# Designing a nanobody against an HTH psq-type domain

The target is an HTH psq-type domain-containing protein from Stappiaceae.

Target sequence, possibly one domain of the protein: MSPPSAPFAPPAHIAPYVEVLGEALAIRFFLAFGGSELYLPRRPDRSMVVELTGPDKAAMLAEHLGPGIVRVPIPKPWLAAVLEREGKSKAAIARLLHVDQTTVRRWAARARDRTQLSLFDT

Starting nanobody, numbered sequentially along the chain: EVQLVESGGGLVQPGGSLTLSCAASGFTFDDSILAWYRQAPGKKRELVAAILLDLVLDYMDSVKGRFTISRDNAKNSVYLQMNSLRAEDTAVYYCARFRPLGNGKLSWGQGTLVTVSS

Predicted starting complex, target first:
Amino acid sequence: MSPPSAPFAPPAHIAPYVEVLGEALAIRFFLAFGGSELYLPRRPDRSMVVELTGPDKAAMLAEHLGPGIVRVPIPKPWLAAVLEREGKSKAAIARLLHVDQTTVRRWAARARDRTQLSLFDT
Amino acid sequence: EVQLVESGGGLVQPGGSLTLSCAASGFTFDDSILAWYRQAPGKKRELVAAILLDLVLDYMDSVKGRFTISRDNAKNSVYLQMNSLRAEDTAVYYCARFRPLGNGKLSWGQGTLVTVSS
């Protein structure tokens, strides 16, 4: 049975990161490591992950992501939505995510449309 | 070489204030996430506050309203203003740096000790 949809629900491919790290740390994790390749366990990159997350959460990530090279995703629309909920301006979000402000505004408009459609369906 | 040098720690009474400073060199300061972490004896290192540009990314819950992170790009420095200090704030405070959407490497300072005691 699927949980109810929420406007900020993480896409399936990043959900394990958010479940392990929690939302606030996952934002920092994606900003730090997004687009990087990490080797898990027994790799030098393991120490960089531990420095950011602490040892307990780094071990949980390694367990869930499996052995070998893991390429950390860059979930920009999700990051933009969560940062805006936290009160960050669209201009700051655009600068942080290396996109133009028009893109951030487009992501925000699409999220609002989904919320309005959900209200009509009830 | 990336260098982060903390200063401003010391002994202070409960309810007092301190300003921690971190002087940075060896990297492009303006596009880095800068953070303060702390580690109390026998405890895990924990995030206190983080900042990118003028955007404060986080404060730990127990310091909200008492601590303020800020930066001065002209001096390549990041600050932590600590007010209403409590015994629980006693720790070694570390300055840290990483680039958004970069290689994920954190750089650490050597730390500055803050002791809050009567």

Nothing here was measured in the laboratory: all structures and effects on binding are a model's predictions.

## Leucine 53 to glutamate, valine 56 to glutamate, leucine 101 to tyrosine

In the binder's CDR3 loop, Leu101 makes a backbone hydrogen bond with target Leu31 and rests against Leu31, Ile74, Leu97 and His98. Leu53 and Val56, in CDR2, have no steady partners. What do these swaps do?

Predicted binding is reduced, so the starting nanobody remains the working design. The mutant cannot be placed reliably on the target, leaving no contacts to explain the loss.

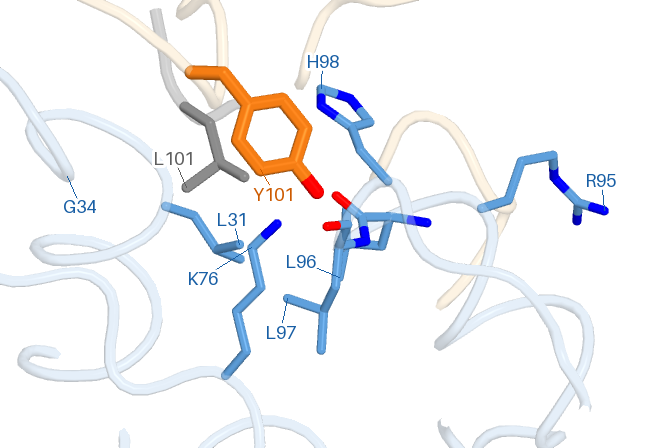
Leucine 101 to tyrosine, overlaid on the earlier pose, with the old side chain gray, the new one orange and target residues, including Leu31, Leu97 and His98, blue. Here and below, any dashes link polar atoms that lie close in one sampled model; the text counts only contacts that most of the models share.

## Leucine 53 to lysine, arginine 99 to asparagine, asparagine 103 to tyrosine

Binder Leu53 has no steady contact. In CDR3, Arg99 grazes target Leu31, and Asn103 grazes target Ala32, Phe33, Ser36 and Met48. How does replacing these lightly engaged residues turn out?

The mutant is predicted to bind more weakly and is set aside. Its position on the target is uncertain, as is the cause.

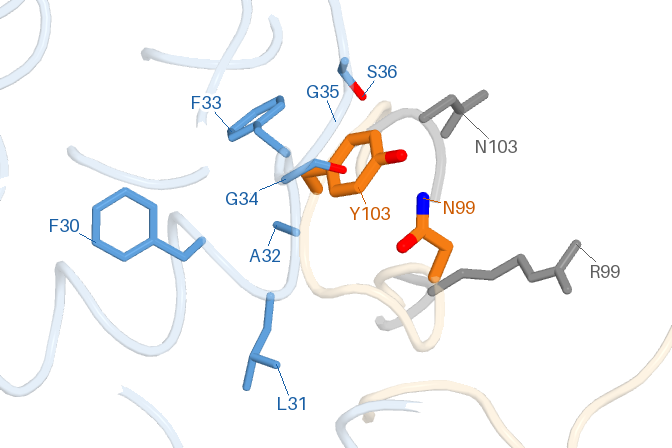
Asparagine 103 to tyrosine and arginine 99 to asparagine, overlaid on the earlier pose near target Leu31, Ala32 and Ser36.

## Leucine 52 to isoleucine, leucine 101 to phenylalanine, leucine 106 to proline

The binder's Leu52, in CDR2, touches target Leu96. Its Leu101 lies among target Leu31, Ile74, Leu97 and His98, and its Leu106, in CDR3, meets target Glu51. What follows from reshaping these nonpolar residues?

The swaps are expected to enhance affinity and enter the working design. Phe101 keeps the backbone bond and contacts target Phe30, Leu31, Gly34, Ile74, Lys76, Leu79 and Leu97. Ile52 adds target Leu31, while Pro106 and binder Phe98 lose their contacts. The phenyl ring probably fills its largely hydrophobic pocket better, though no swap can be credited alone.

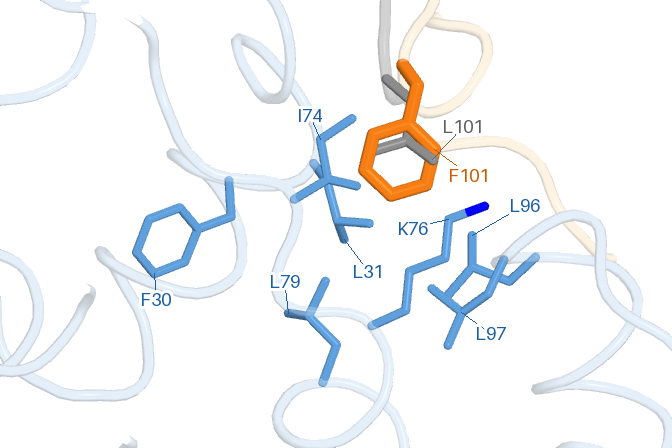
Leucine 101 to phenylalanine among target Phe30, Leu31, Ile74 and Leu79.

## Alanine 50 to aspartate, asparagine 103 to arginine

Ala50, in CDR2, hardly reaches target Arg28, and binder Asn103 brushes target Ala32 and Ser36. Does adding charges matter?

Predicted binding is essentially unchanged, and neither swap is kept. Asp50 forms a salt bridge with target Arg28, while Arg103 only brushes the same neighbours. The cost of stripping water from the charges may offset the new bridge.

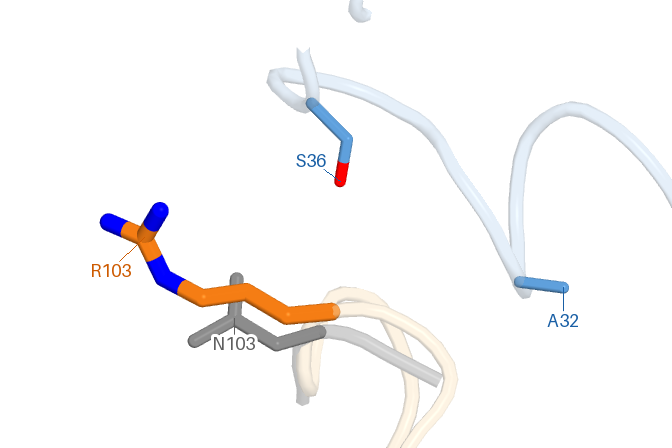
Asparagine 103 to arginine beside target Ala32 and Ser36.

## Leucine 55 to histidine, phenylalanine 98 to aspartate

Leu55, in CDR2, leans on target Glu86, while Phe98, in CDR3, currently has no steady partner. What happens when both become polar?

The pair is predicted to be very harmful, and no dependable pose emerges. One possibility is that Phe98 supports its own loop in a way aspartate cannot.

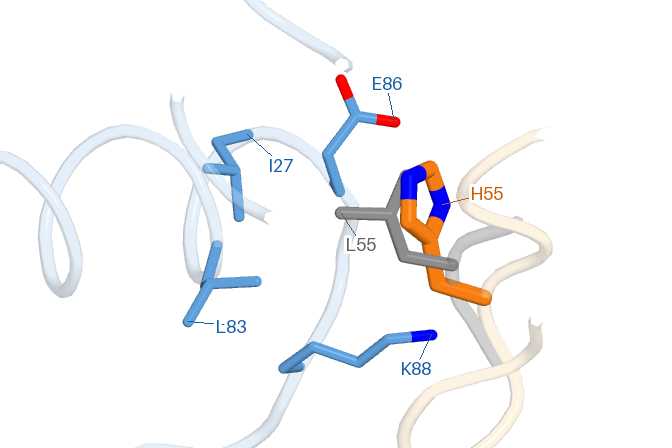
Leucine 55 to histidine near target Leu83, Glu86 and Lys88.

## Valine 56 to proline, asparagine 103 to glycine

Binder Val56 makes no lasting contact, and Asn103 skims target Ala32 and Ser36. What comes of stiffening CDR2 while loosening CDR3?

Predicted binding is greatly improved, and both swaps are carried forward. Gly103 makes a backbone hydrogen bond with target Ala32. Pro56 has no steady partner, but binder Ile52 now reaches target Arg28, Leu57 reaches target Ala24, and Phe98 regains target Leu52. Glycine may permit a turn that brings the backbones together, and proline may steady CDR2; their shares cannot be separated.

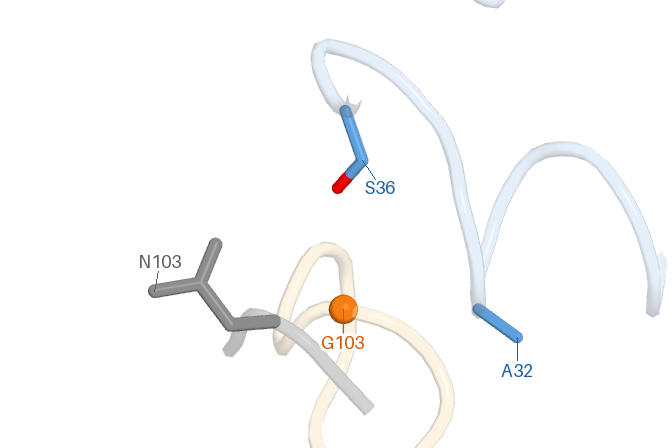
Asparagine 103 to glycine beside target Ala32 and Ser36.

## Aspartate 31 to phenylalanine, isoleucine 52 to proline

Asp31, in CDR1, lightly touches target Arg95, Leu96 and His98. Binder Ile52 sits against target Arg28, Leu31 and Leu96. How do the replacements fare?

This mutant is predicted to bind much more weakly. Phe31 merely grazes target Arg95, Pro52 has no steady contact, and binder Leu53 loses target Lys88, Ala92 and Leu96. Proline may distort this part of CDR2, pulling its neighbour away too.

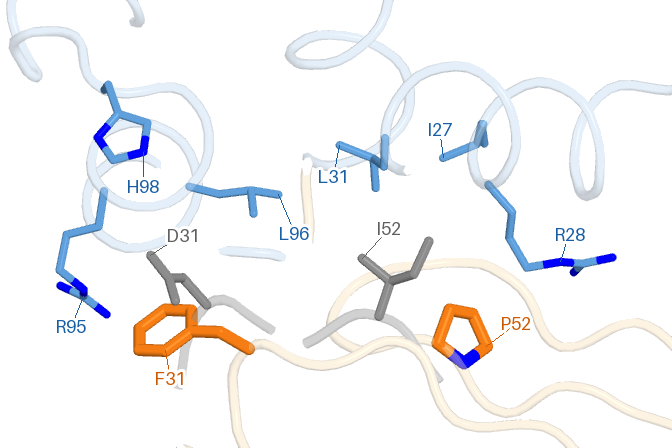
Aspartate 31 to phenylalanine and isoleucine 52 to proline near target Arg28, Leu31, Arg95 and Leu96.

## Serine 32 to asparagine, proline 106 to leucine

Neither Ser32 in CDR1 nor Pro106 in CDR3 steadily touches the target. Does changing them make a difference?

The mutant is predicted to bind more tightly and becomes the working design. Asn32 has no steady partner, but Leu106 recovers target Glu51. Binder Phe98 gains target Leu31 and Ala32, and Pro100 gains target His98. Leucine plausibly covers the glutamate's nonpolar stem, although Asn32 could help indirectly.

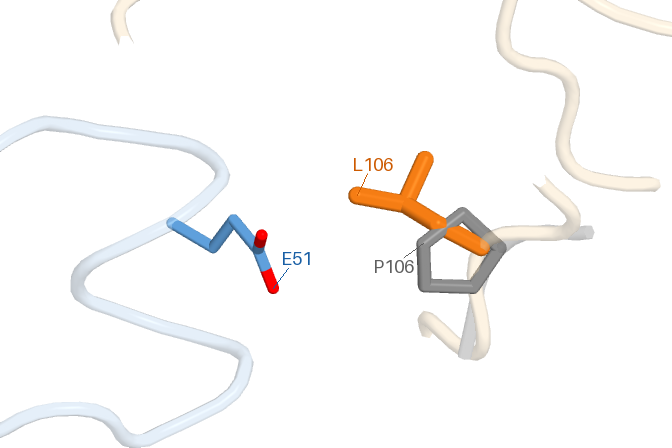
Proline 106 to leucine beside target Glu51.

## Isoleucine 52 to leucine, aspartate 58 to glutamine

Binder Ile52 now contacts target Ile27, Arg28, Leu31 and Leu96. Asp58, also in CDR2, lies against target Ala24 and forms a salt bridge with Arg28 on the same helix. What if a branch moves and a charge goes?

The swaps are expected to reduce affinity sharply. The new leucine retains only target Leu31 and Leu96. Gln58 touches target Leu25 and Arg28, with a hydrogen bond replacing the bridge, and framework Arg45 loses its bridge to target Glu51. Both swaps may loosen the hold on the helix.

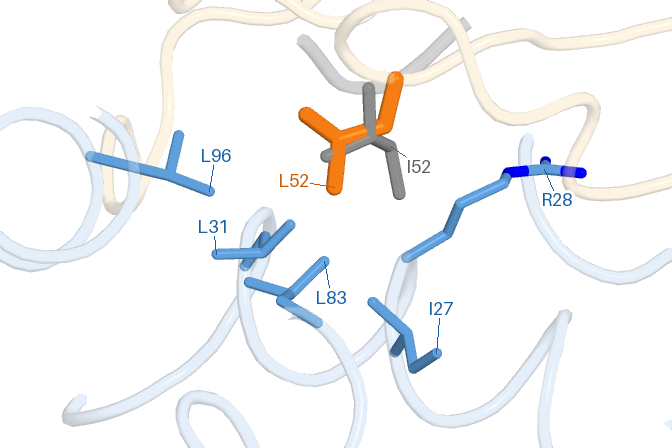
Isoleucine 52 to leucine among target Ile27, Arg28, Leu31 and Leu96.

## Aspartate 54 to glutamate, leucine 55 to alanine

In CDR2, Asp54 forms a salt bridge with target Lys88, and Leu55 rests on target Glu86 and Lys88. What results from lengthening one and trimming the other?

Predicted binding is reduced. Glu54 has no steady contact, Ala55 keeps only Lys88, and polar links to target Glu51 and His98 disappear. Keeping the charge may not suffice when the longer chain displaces it.

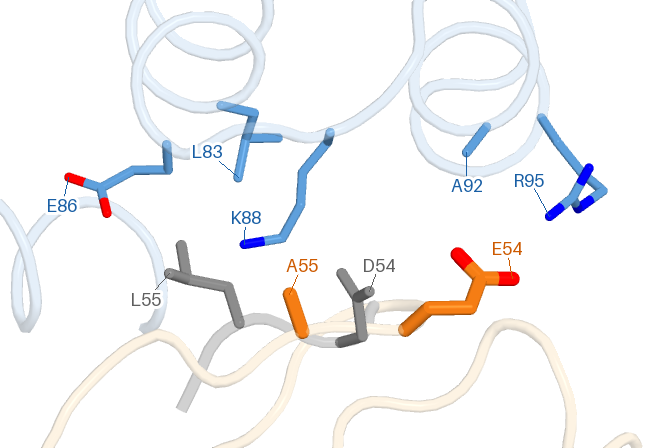
Leucine 55 to alanine and aspartate 54 to glutamate near target Glu86 and Lys88.

## Isoleucine 52 to leucine, aspartate 58 to glutamate

Binder Ile52 spans target Ile27, Arg28, Leu31 and Leu96, while Asp58 touches target Ala24 and pairs with Arg28. What happens if position 58 stays acidic this time?

Much weaker binding is predicted. Glu58 keeps the salt bridge but loses aspartate's close packing, and the leucine trades target Ile27 and Arg28 for Leu83. Shape seems to matter here as well as charge.

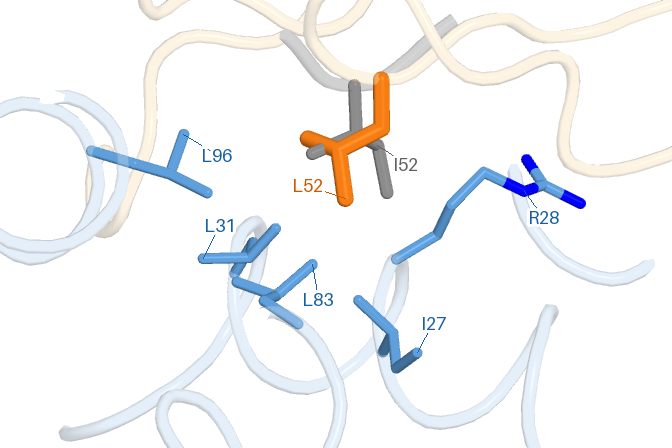
Isoleucine 52 to leucine with target Ile27, Arg28, Leu83 and Leu96.

## Aspartate 54 to alanine, proline 100 to valine

Binder Asp54 pairs with target Lys88, and Pro100, in CDR3, lies on target Leu96 and His98. How do small nonpolar replacements compare?

Together they are predicted to be very harmful. Ala54 loses the salt bridge, and Val100 exchanges target His98 for Leu31. A new bridge from binder Asp30 to target Arg95 apparently cannot make up for the lost charge pair, the lost proline rigidity, or both.

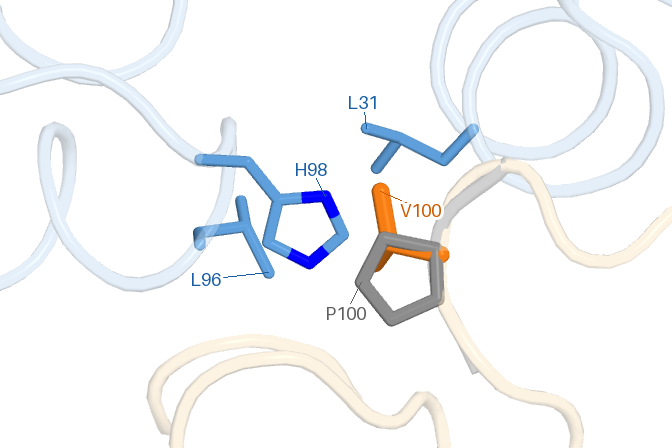
Proline 100 to valine near target Leu31, Leu96 and His98.

## Isoleucine 33 to valine, arginine 99 to serine, glycine 104 to leucine

Ile33, in CDR1, presses on target Leu31, which binder Arg99 only skims. Gly104, in CDR3, shares a backbone hydrogen bond with target Ala32. What does redistributing bulk do?

Predicted binding is greatly reduced. Leu104 contacts target Ala32, Phe33, Met48, Glu51 and Leu52 but loses the backbone bond, and Val33 and Ser99 make only glancing contact. Binder Phe98 and Trp108 lose target Leu52 and Glu51, respectively, suggesting that the leucine gains its contacts by displacing its neighbours.

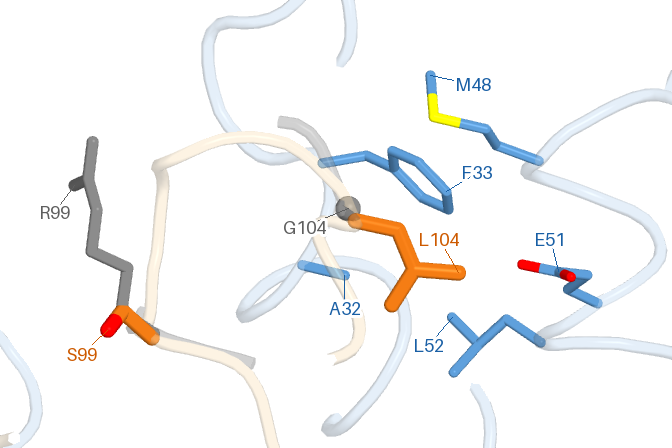
Glycine 104 to leucine and arginine 99 to serine near target Ala32, Met48, Glu51 and Leu52.

## Aspartate 58 to glutamate, phenylalanine 101 to glycine

Binder Asp58 engages target Ala24 and Arg28. Phe101 bonds to the backbone of target Leu31 and nestles among Leu31, Gly34, Ile74, Lys76, Leu79 and Leu97. How do a longer acid and another glycine fare?

The mutant is predicted to bind far more weakly. Glu58 retains the salt bridge and Ala24, but Gly101 keeps only the backbone bond. The emptied hydrophobic pocket is the likeliest cause, though that swap is not isolated.

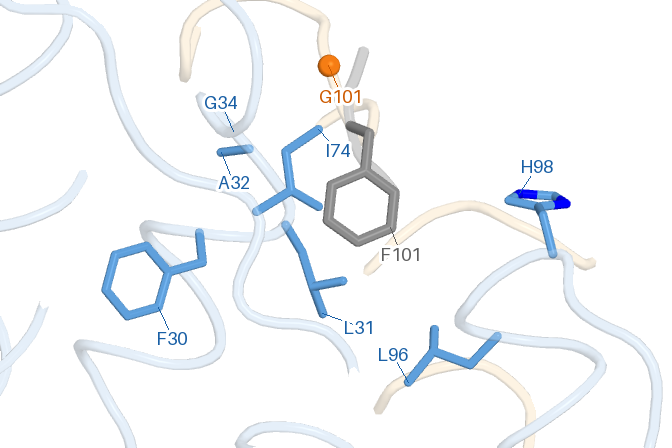
Phenylalanine 101 to glycine near target Leu31, Gly34 and Ile74.

## Isoleucine 52 to leucine, aspartate 58 to glutamate, leucine 106 to proline

Binder Ile52 and Asp58 both hold the target helix around Arg28, and Leu106 meets target Glu51. What happens when proline joins the earlier pair of swaps?

Affinity is expected to fall steeply relative to the working design. The leucine at 52 loses target Ile27 and Arg28, Glu58 makes no salt bridge, and Pro106 scarcely reaches Glu51. Separate parts of the interface appear to slacken together.

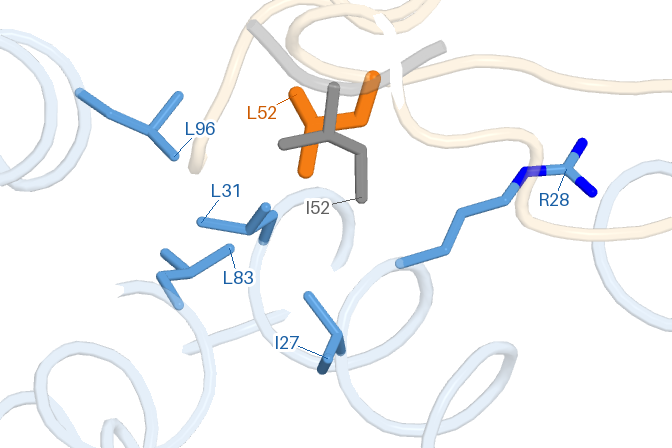
Isoleucine 52 to leucine beside target Ile27, Arg28 and Leu31.

## Proline 100 to tyrosine, phenylalanine 101 to isoleucine, glycine 102 to phenylalanine

In CDR3, Pro100 touches target Leu96 and His98, Phe101 fills the pocket by target Ile74, and Gly102 brushes target Leu31 and Ala32. What if aromatic rings flank position 101 instead?

These swaps are predicted to be highly harmful. Without a trustworthy pose, crowding of this closely fitted loop is only a guess.

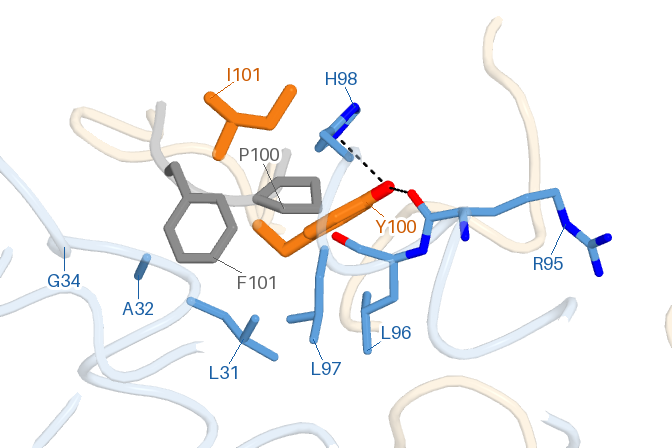
Phenylalanine 101 to isoleucine and proline 100 to tyrosine near target Leu31, Leu96 and His98.

## Aspartate 58 to glutamine, phenylalanine 98 to tryptophan

Binder Asp58 pairs with target Arg28 and touches Ala24, while Phe98 lies against target Leu31, Ala32 and Leu52. What do a neutral amide and a larger ring bring?

Predicted binding is sharply reduced. Gln58 makes only a hydrogen bond to Arg28. Trp98 leaves target Leu31 for Arg28, which binder Ile52 no longer contacts. The lost salt bridge, the intruding ring, or both could be responsible.

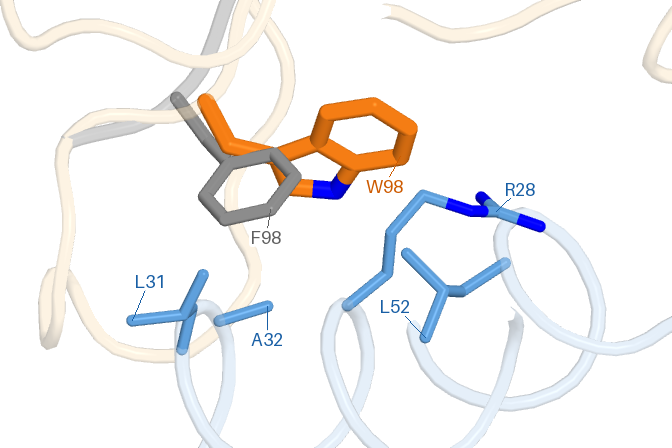
Phenylalanine 98 to tryptophan among target Arg28, Leu31, Ala32 and Leu52.

## Aspartate 54 to tryptophan, glycine 103 to valine

Binder Asp54 bridges to target Lys88, and Gly103 bonds to the backbone of target Ala32. How do larger hydrophobic residues do here?

They are expected to reduce affinity greatly, and the mutant has no reliable placement. Tryptophan cannot form the salt bridge, and valine may resist the turn glycine allows, but no contacts confirm either explanation.

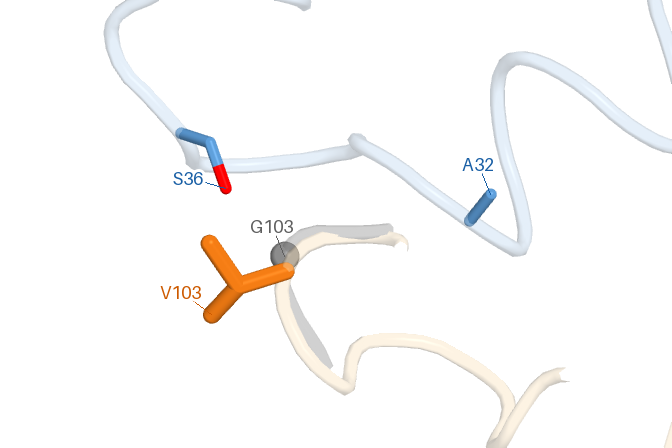
Glycine 103 to valine beside target Ala32 and Ser36.

## Aspartate 31 to lysine, leucine 57 to isoleucine, proline 100 to tyrosine

Binder Asp31 now hydrogen-bonds to target His98, Leu57 grazes target Ala24, and Pro100 rests on target Leu96 and His98. What is the combined effect?

The mutant is predicted to bind much more weakly. Reversed charge and added bulk near target His98 might be to blame, but the pose is too uncertain to tell.

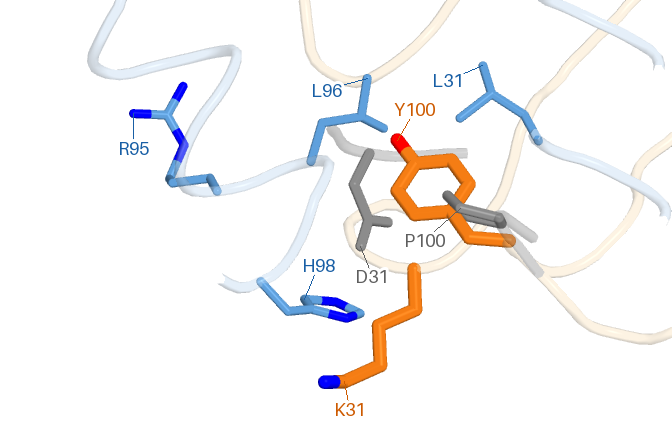
Proline 100 to tyrosine and aspartate 31 to lysine near target Arg95, Leu96 and His98.

## What this target wants from a binder

The best design carries serine 32 to asparagine, leucine 52 to isoleucine, valine 56 to proline, leucine 101 to phenylalanine and asparagine 103 to glycine. Its interface is modelled with confidence, and it is predicted to bind far more tightly than the starting nanobody.

Its sequence: EVQLVESGGGLVQPGGSLTLSCAASGFTFDDNILAWYRQAPGKKRELVAAIILDLPLDYMDSVKGRFTISRDNAKNSVYLQMNSLRAEDTAVYYCARFRPFGGGKLSWGQGTLVTVSS

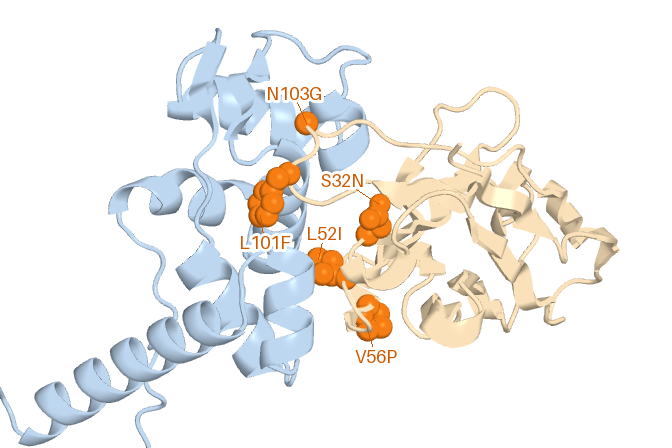
The final complex, with the target pale blue, the binder pale orange and side chains that differ from the start as orange spheres.

Because swaps came in groups, preferences at single positions are inferences. In CDR3, the predictions favor phenylalanine at 101 for the pocket lined by target Leu31, Ile74, Leu79 and Leu97, supported by binder Phe98 and Pro100. They favor glycines at 103 and 104, whose backbones bond to target Ala32.

In CDR2, they favor isoleucine at 52 against target Ile27, Arg28, Leu31 and Leu96, leucines at 53 and 55, and proline at 56. Short acids at 54 and 58 suit target Lys88 and Arg28. Elsewhere, binder Asp31 and Ile33 meet target His98 and Leu31, while binder Tyr37, Arg45, Leu106 and Trp108 surround target Glu51.

The predictions argue against emptying the pocket, adding bulk around binder Phe101, placing proline at 52, or lengthening or neutralizing the CDR2 aspartates. They give little reason to chase a new contact that displaces those already in place.